# Substitutions at the interface between an antibody Fv and a clostridial acetyltransferase

## The starting design

The target was an acetyltransferase from Clostridia, possibly a single domain of it: MVLTPPVYFDHGDRISFGKHFYANTDLTILDENYVTFGDNVFLAPHVSIYTAGHPIDKDVRNLELEYAKAVTIGDNVWIGGNVVINPGVTIGSDVVIDSGSVVVKDIPSHVVAGGNPCHVIRQITDKDKNNWHTQLKEYEDDIEK

The starting binder was an antibody Fv: VH: QVQLQESGPGLVAPSQSLSITCTVSGFSLTSHDVNWVRQPPGKGLEWLGMIKTDGDTAYNSALKSRLSISKDNSKSQVFLKMNSLHTDDTARYYCARTEELSLDYWGQGTTVTVSS VL: DIVLTQSPASLSASVGETVTITCRASGNINQFLAWYQQKQGKSPQLLVYYASKLADGVPSRFSGSGSGTQYSLKINSLQPDDFGSYYCQHGSEGITFGGGTKLEIK

Computed backbone of the complex, before any changes:
């Protein structure tokens, strides 16, 4: 597990990390409810994960009330810089979230997603796998020289 | 309210070109991709192509040499052009919006008949 | 390129029956499959996306299921308004439709 400072956890005891977790600088987690990461999750700088919110109604909100909903992130997820993940979101496995996204609803597995609000842009397919395995082979050949 | 509406020529002679306009409202062409789909009489749906939010296009490989899709974001219009028409290009032509890798809103379609 | 094979091509059923339409993909599509209903003379309408999620306003008697290469649309307690054609779809920058299933009243 790699956490690159600074890091802020509101409680810290409601966060579960999988194997090979990596976070770049300025990770913020408001864990009023549970935040669960799977294996091989990579966070770019300035990722914010919120499990708490306030009522939209101003009169109820002024009673200092909060709600808390868990956030779940699957395996093999890459989250871009300056991404905000809102309460109650589930992100699947094999997912890429583009930088600058605001994730307000669940994201299925095997996609690239992005935007505000965050939406599915495209599937991750065997074409992506073949492309990147070709590039890996070229890199490995180069460093052996 | 999301709406798409196609406007086309109705009747076109063989070997001529087809031009159809899709006018959209209730969303921006900078936020959603738009697709063209046709349906020959009594037959299934055939995807023709699409234009993405950034202006990139993709086409059905079988028809690519005859198709051109463009848009004007400020007018909320998407354009389909098909060259070298044949009688079997007779179909109802739809535009449809992409959401979540599916087509969530469709226009009512415009019928194009290719006949001499 | 993914090819979608729908079956059956046509189906006759009575009001109140339950029917199942299938769509087979030539390769794994990871639940990225949508279903459309097209009534006679009308535009297609989205019923199901991501294999099993109902589009807004679609009655719960419709359900989608499947994974990998095998997908199904189930219609419980058929209503008169359900008769028409059904299509499955995959892709977004290269869309493929199934050949369609015509659901007719018996």
């Amino acid at each position: 597990m790699v956490l690159t400072p600074p890091v802020y956890f509101d409680h810290g005891d409601r966060i579960s990390f999988g194997k090979h977790f990596y976070a770049n600088t300025d990770l913020t987690i408001l864990d009023e409810n549970y935040v669960t990461f799977g294996d091989n999750v990579f966070l770019a700088p300035h990722v914010s994960i919120y499990t708490a919110g306030h009522p939209i109604d101003k009169d109820v909100r002024n009673l200092e009330l909060e709600y808390a909903k868990a956030v779940t992130i699957g395996d093999n997820v890459w989250i871009g810089g300056n991404v905000v993940i809102n309460p109650g979101v589930t992100i699947g496995s094999d997912v890429v979230i583009d930088s600058g996204s605001v994730v307000v609803k669940d994201i299925p597995s095997h996609v690239v997603a992005g935007g505000n609000p965050c939406h599915v842009i495209r599937q991750i397919t065997d074409k992506d796998k073949n492309n990147w395995h070709t590039q890996l082979k070229e890199y490995e050949d180069d460093i052996e020289k | 309210q999301v709406q798409l509406q196609e406007s086309g020529p109705g009747l076109v002679a063989p070997s001529q070109s087809l031009s159809i306009t899709c006018t959209v409202s209730g969303f921006s062409l900078t936020s959603h991709d738009v697709n063209w789909v046709r349906q020959p009489p009594g037959k299934g749906l055939e995807w023709l192509g699409m234009i993405k939010t950034d202006g990139d296009t993709a086409y059905n490989s079988a028809l690519k040499s005859r198709l051109s899709i463009s848009k004007d974001n400020s007018k909320s219009q998407v354009f389909l052009k098909m060259n070298s028409l044949h009688t079997d290009d007779t179909a109802r032509y739809y535009c449809a919006r992409t959401e979540e890798l599916s087509l969530d809103y469709w226009g009512q379609g415009t019928t194009v008949t290719v006949s001499s | 390129d993914i090819v979608l094979t729908q079956s059956p091509a046509s189906l006759s059923a009575s009001v109140g029956e339950t029917v199942t339409i299938t769509c087979r993909a030539s390769g794994n599509i990871n639940q990225f499959l949508a279903w459309y209903q097209q009534k006679q003379g009308k535009s297609p309408q989205l019923l199901v996306y991501y294999a099993s999620k109902l589009a807004d306003g679609v009655p719960s008697r419709f359900s989608g299921s499947g994974s990998g290469t095998q997908y199904s649309l189930k219609i419980n307690s058929l209503q008169p308004d359900d008769f028409g054609s059904y299509y499955c779809q995959h892709g977004s920058e290269g869309i493929t439709f199934g050949g369609g299933t015509k659901l007719e009243i018996k």

Binder residues are marked HC (heavy chain) or LC (light chain), and unmarked residues belong to the target. Numbering is sequential along each chain. All structures and outcomes were computed, not measured.

HC L101, in CDR-H3, lay against the target strand at V120, R122 and Q123, and HC E99 formed a salt bridge with K105. In CDR-L1, LC N30 met H110, while LC F32 covered H110, V111 and Q123. LC Y50, in CDR-L2, rested on P108.

## The surface from P108 to Q123

Trial 1 combined HC L101Q, LC F32Y and LC Y50E, and predicted affinity was lower. The variant could not be placed reliably. Three packing side chains had become more polar, which probably suited P108, V111 and V120 poorly.

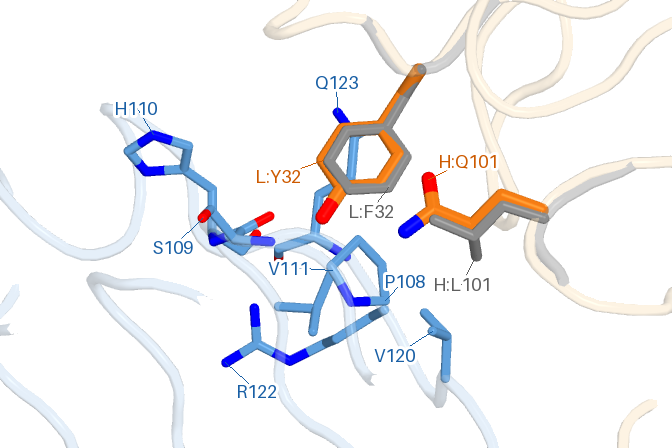
LC F32Y and HC L101Q overlaid on the earlier pose near P108, V111, V120 and Q123, with old side chains gray, new ones orange and target residues blue. The close-ups each come from a single predicted structure, whose polar contacts are dashed; the description keeps to bonds found in a majority of the models.

In trial 2, HC E99T, LC N30S and LC Y50H weakened the modelled interaction, leaving the pose uncertain. Threonine could not keep the K105 salt bridge, and the smaller LC side chains offered less surface to H110 and P108. The starting design stayed.

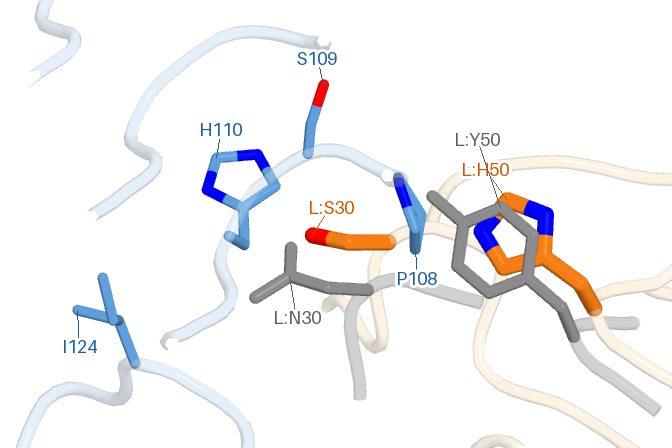
LC N30S and LC Y50H near P108 and H110.

Trial 3 tested LC F32W alone and gave what was expected to be a weaker binder. No dependable pose emerged, suggesting that the larger indole did not fit where the phenyl ring had met H110, V111 and Q123.

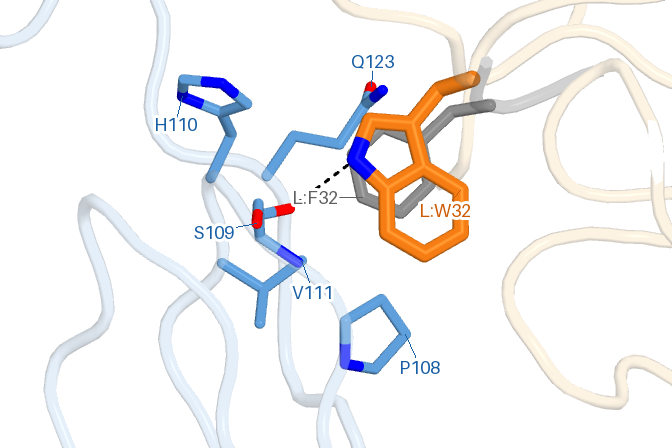
LC F32W beside H110, V111 and Q123.

With LC I29M in trial 4, predicted affinity rose, and the variant became the current lead. Both side chains only grazed Q123, but LC N30 and the backbone of LC G91 gained hydrogen bonds to it. The unbranched methionine may have let the neighbouring loops settle differently.

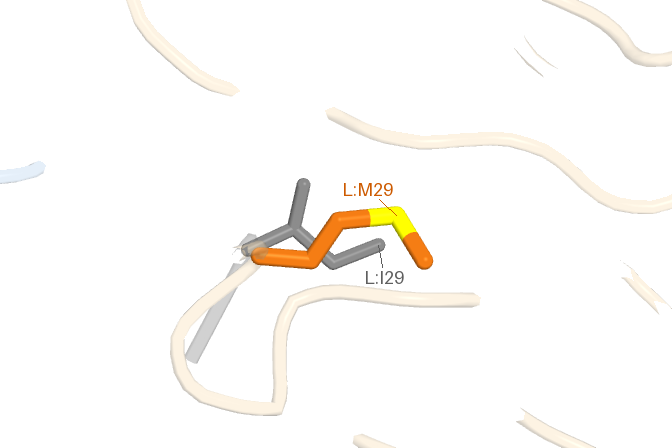
LC I29M, with no target residue close enough to be drawn.

## The H119 strand and CDR-L3

Trial 5 paired HC T53P with HC L101T, and the modelled interaction became far weaker, without a well-defined pose. Threonine offered less nonpolar surface to V120, R122 and Q123 than leucine had. Proline may also have distorted CDR-H2, which had brushed H119.

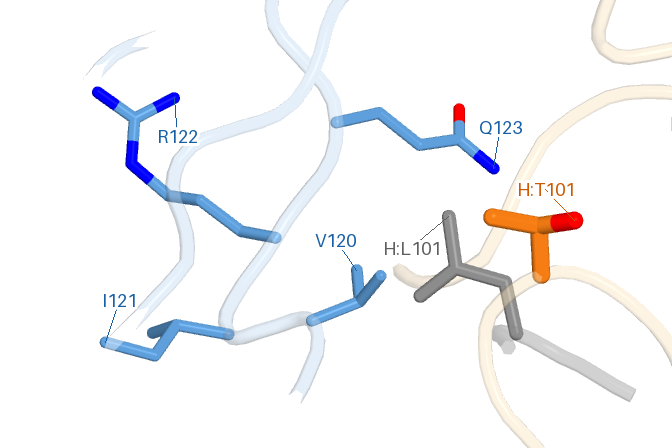
HC L101T beside V120, R122 and Q123.

Trial 6 introduced HC S31N, HC D33L and LC E93D, giving an expected stronger binder that became the current lead. Light contact with H119 at HC position 31 became a backbone hydrogen bond, and HC T53 now lay against that histidine. Where aspartate had made no steady contact, HC L33 just reached H119, V120 and I121, a plausible match for this partly nonpolar strand. The shorter LC D93 exchanged a K127 salt bridge for packing against R122.

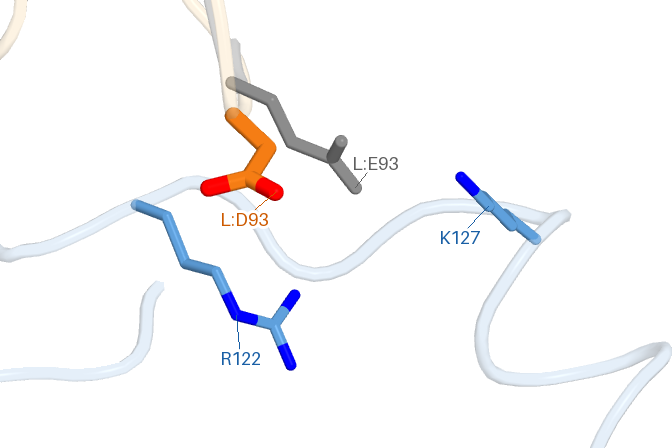
LC E93D with R122 and K127.

In trial 7, HC T53D, LC M29I and LC S92D left predicted affinity about the same, and none was carried forward. HC D53 added a hydrogen bond to H119, while LC position 29 kept its marginal contact with Q123 and LC position 92 its backbone hydrogen bond to it. Reversing the earlier LC I29M may have cancelled a gain elsewhere.

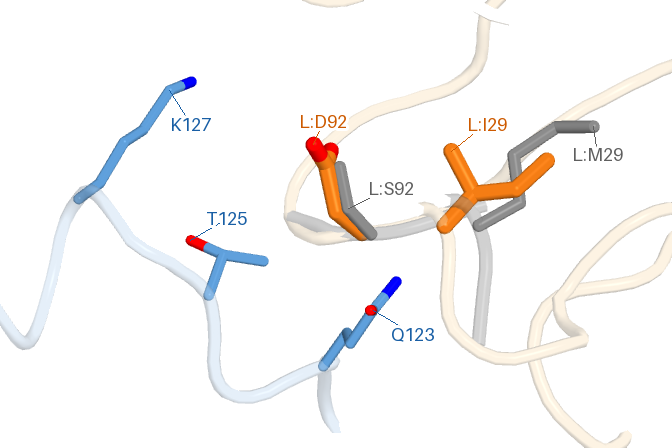
LC S92D and LC M29I, shown with Q123, T125 and K127.

Trial 8 made HC K52L, HC E100M and LC S92D; the modelled interaction grew stronger, and all three entered the current lead. HC L52 still only skimmed I121 and HC M100 still met P108, but nonpolar side chains had replaced charged ones beside nonpolar partners, probably a better match. LC D92 added packing against Q123, LC H90 gained a hydrogen bond to it, and LC D93 formed a salt bridge with K127. HC L101 lost its packing on Q123.

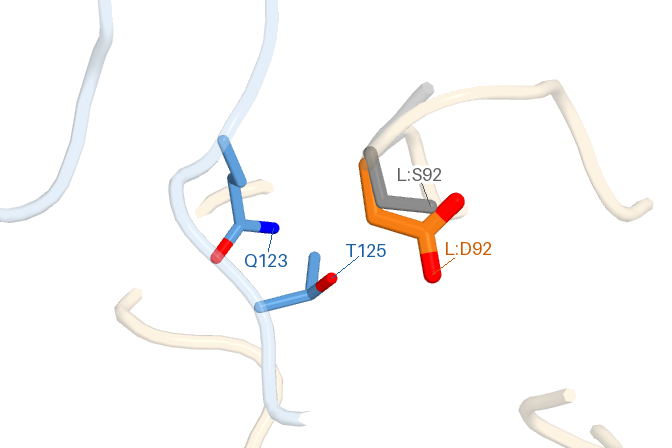
LC S92D next to Q123 and T125.

LC N30G, LC D92E and LC D93E together, in trial 9, made predicted affinity far lower. The variant had no reliable placement. Glycine removed the side chain that had met H110 and bonded to Q123, and the longer glutamates may have fitted poorly near Q123 and K127.

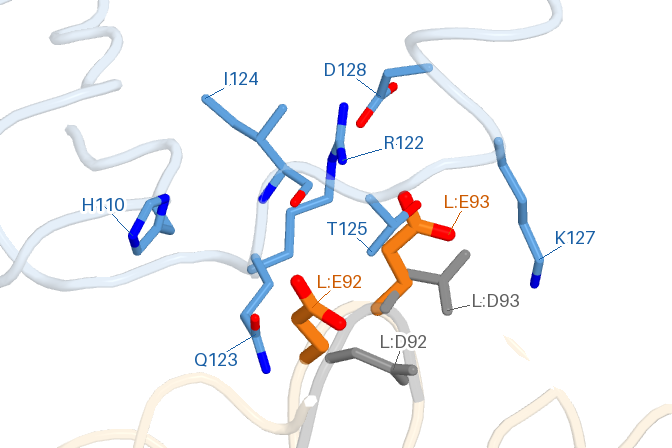
LC D92E and LC D93E overlaid on the earlier pose near R122, Q123 and K127.

Trial 10, the single reversion LC D92S, left the modelled interaction essentially unchanged and was not kept. Serine preserved both the packing and the backbone hydrogen bond with Q123, although LC D1 lost a salt bridge to K127. This suggested that the gain in trial 8 had come mainly from one or both HC substitutions.

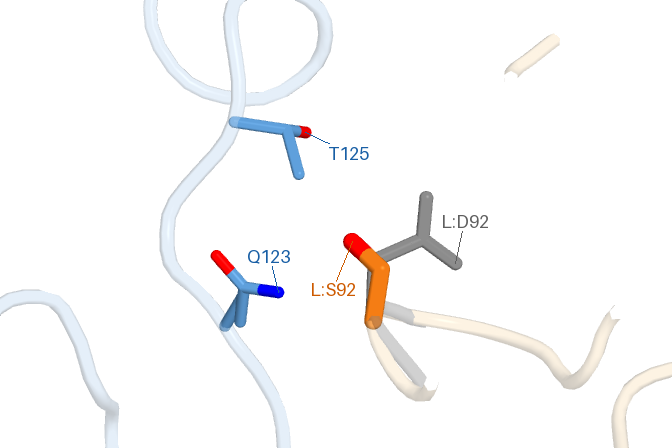
LC D92S next to Q123 and T125.

Trial 11 combined HC H32S and HC T53D, and predicted affinity was higher, making this the current lead. HC D53 replaced packing on H119 with a hydrogen bond. HC S32 lightly touched H119, whereas the histidine had made no steady contact. HC N31 gained packing on H119 and hydrogen bonds to the backbone of N116 and P117, perhaps because its smaller neighbour let CDR-H1 approach more closely.

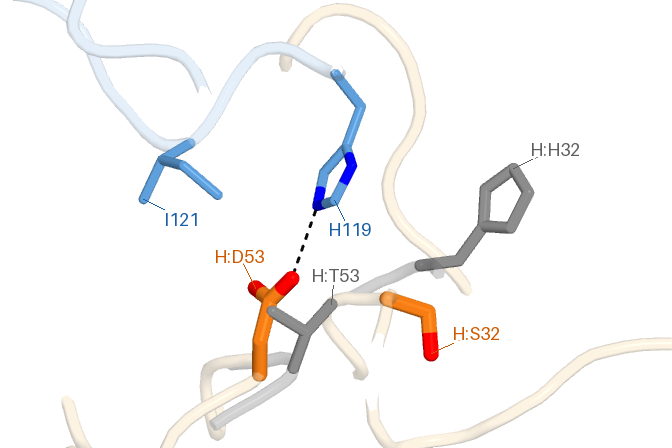
HC T53D and HC H32S with H119 and I121.

## The surroundings of Q123, P108 and H119

Trial 12 tested LC F32N, which was expected to be a far weaker binder and could not be positioned with confidence. The phenyl ring had spanned P108, V111 and Q123, a surface that a small polar amide probably could not cover.

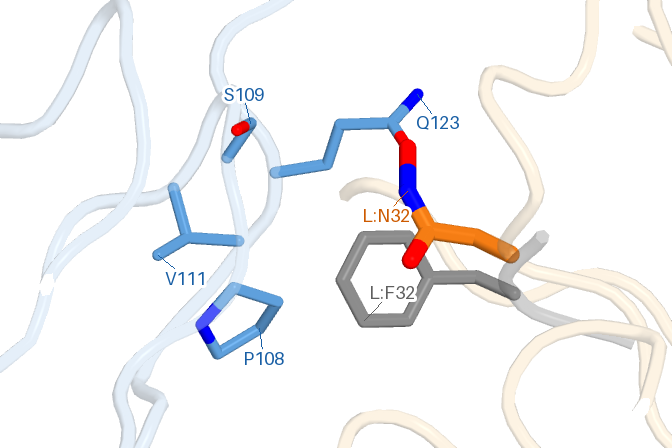
LC F32N beside P108, V111 and Q123.

With LC H90N in trial 13, the modelled interaction weakened. Both residues made only marginal contact with Q123, so histidine may have acted by supporting CDR-L3. LC D92 lost its backbone hydrogen bond to Q123, and a new salt bridge from it to K127 did not compensate. Packing of HC N31 on H119 and of HC L101 on Q123 also disappeared.

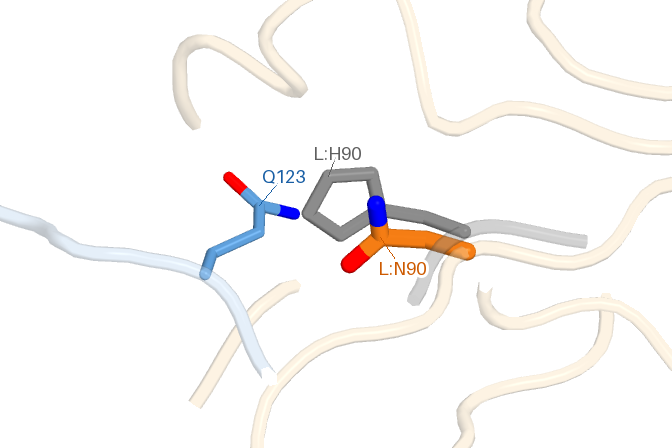
LC H90N with Q123.

Trial 14 introduced HC L33F, HC M100W and LC Y50H, and predicted affinity fell sharply. HC F33 stayed on I121 and LC H50 on P108, while HC W100 extended from P108 to D106 and V120. HC N31 gained a hydrogen bond to H119, but the LC D92 backbone bond to Q123 was lost again. The bulkier rings may have shifted the Fv, although the contacts did not fully explain so large a drop.

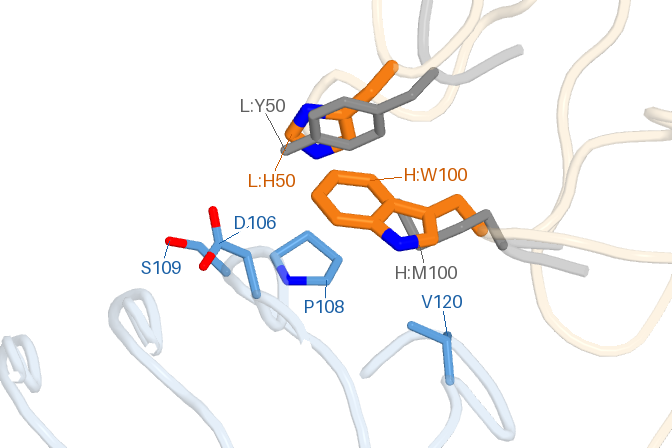
HC M100W and LC Y50H near D106, P108 and V120.

In trial 15, HC S32G left predicted affinity about level, and serine was retained. Glycine skimmed H119 just as serine had, so the hydroxyl appeared dispensable.

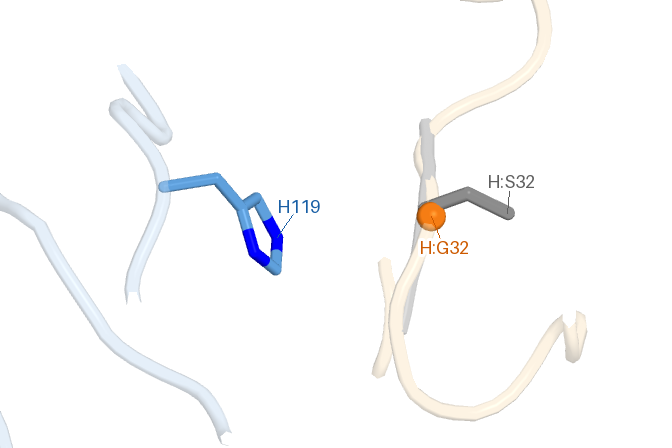
HC S32G beside H119.

## The final interface

The best design came from trial 11: VH: QVQLQESGPGLVAPSQSLSITCTVSGFSLTNSLVNWVRQPPGKGLEWLGMILDDGDTAYNSALKSRLSISKDNSKSQVFLKMNSLHTDDTARYYCARTEMLSLDYWGQGTTVTVSS VL: DIVLTQSPASLSASVGETVTITCRASGNMNQFLAWYQQKQGKSPQLLVYYASKLADGVPSRFSGSGSGTQYSLKINSLQPDDFGSYYCQHGDDGITFGGGTKLEIK

It carried HC S31N, H32S, D33L, K52L, T53D and E100M, together with LC I29M, S92D and E93D. It had a confidently modelled interface and was expected to be a far stronger binder than the starting design.

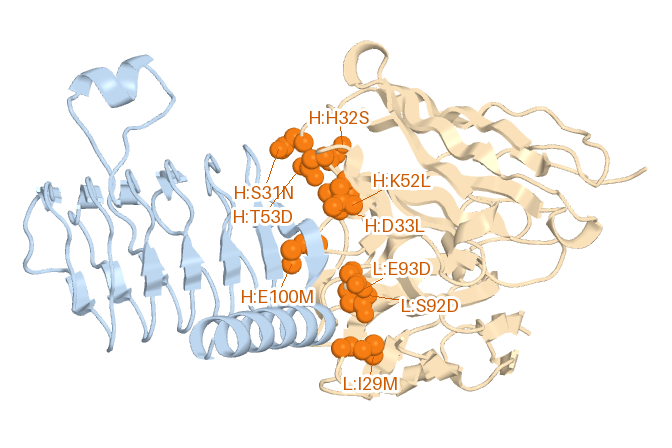
The final complex, with the target pale blue, the binder pale orange and side chains that differ from the start shown as orange spheres.

## What the target wants from a binder

The predictions favored aliphatic side chains on the nonpolar surface: leucines at HC 33 and 52 against I121, HC M100 against P108, and HC L101 along V120 to Q123. Phenylalanine at LC 32 did better than either tryptophan or asparagine, and LC Y50 completed the cover of P108.

Polar contacts gathered at two places. Q123 took hydrogen bonds from LC N30 and the backbones of LC G91 and LC D92, apparently with support from LC M29 and LC H90. Around H119, HC D53 bonded to the histidine and HC N31 to the backbone of N116 and P117. LC 92 accepted serine or aspartate, and HC 32 serine or glycine.

The predictions argued against losing the Q123 backbone bond, even with new contacts elsewhere. They also disfavored polar residues at HC 101, replacement of LC N30 or LC Y50, and bulky aromatics at HC 33 and 100, although these were tested only in combinations and no single one could be blamed.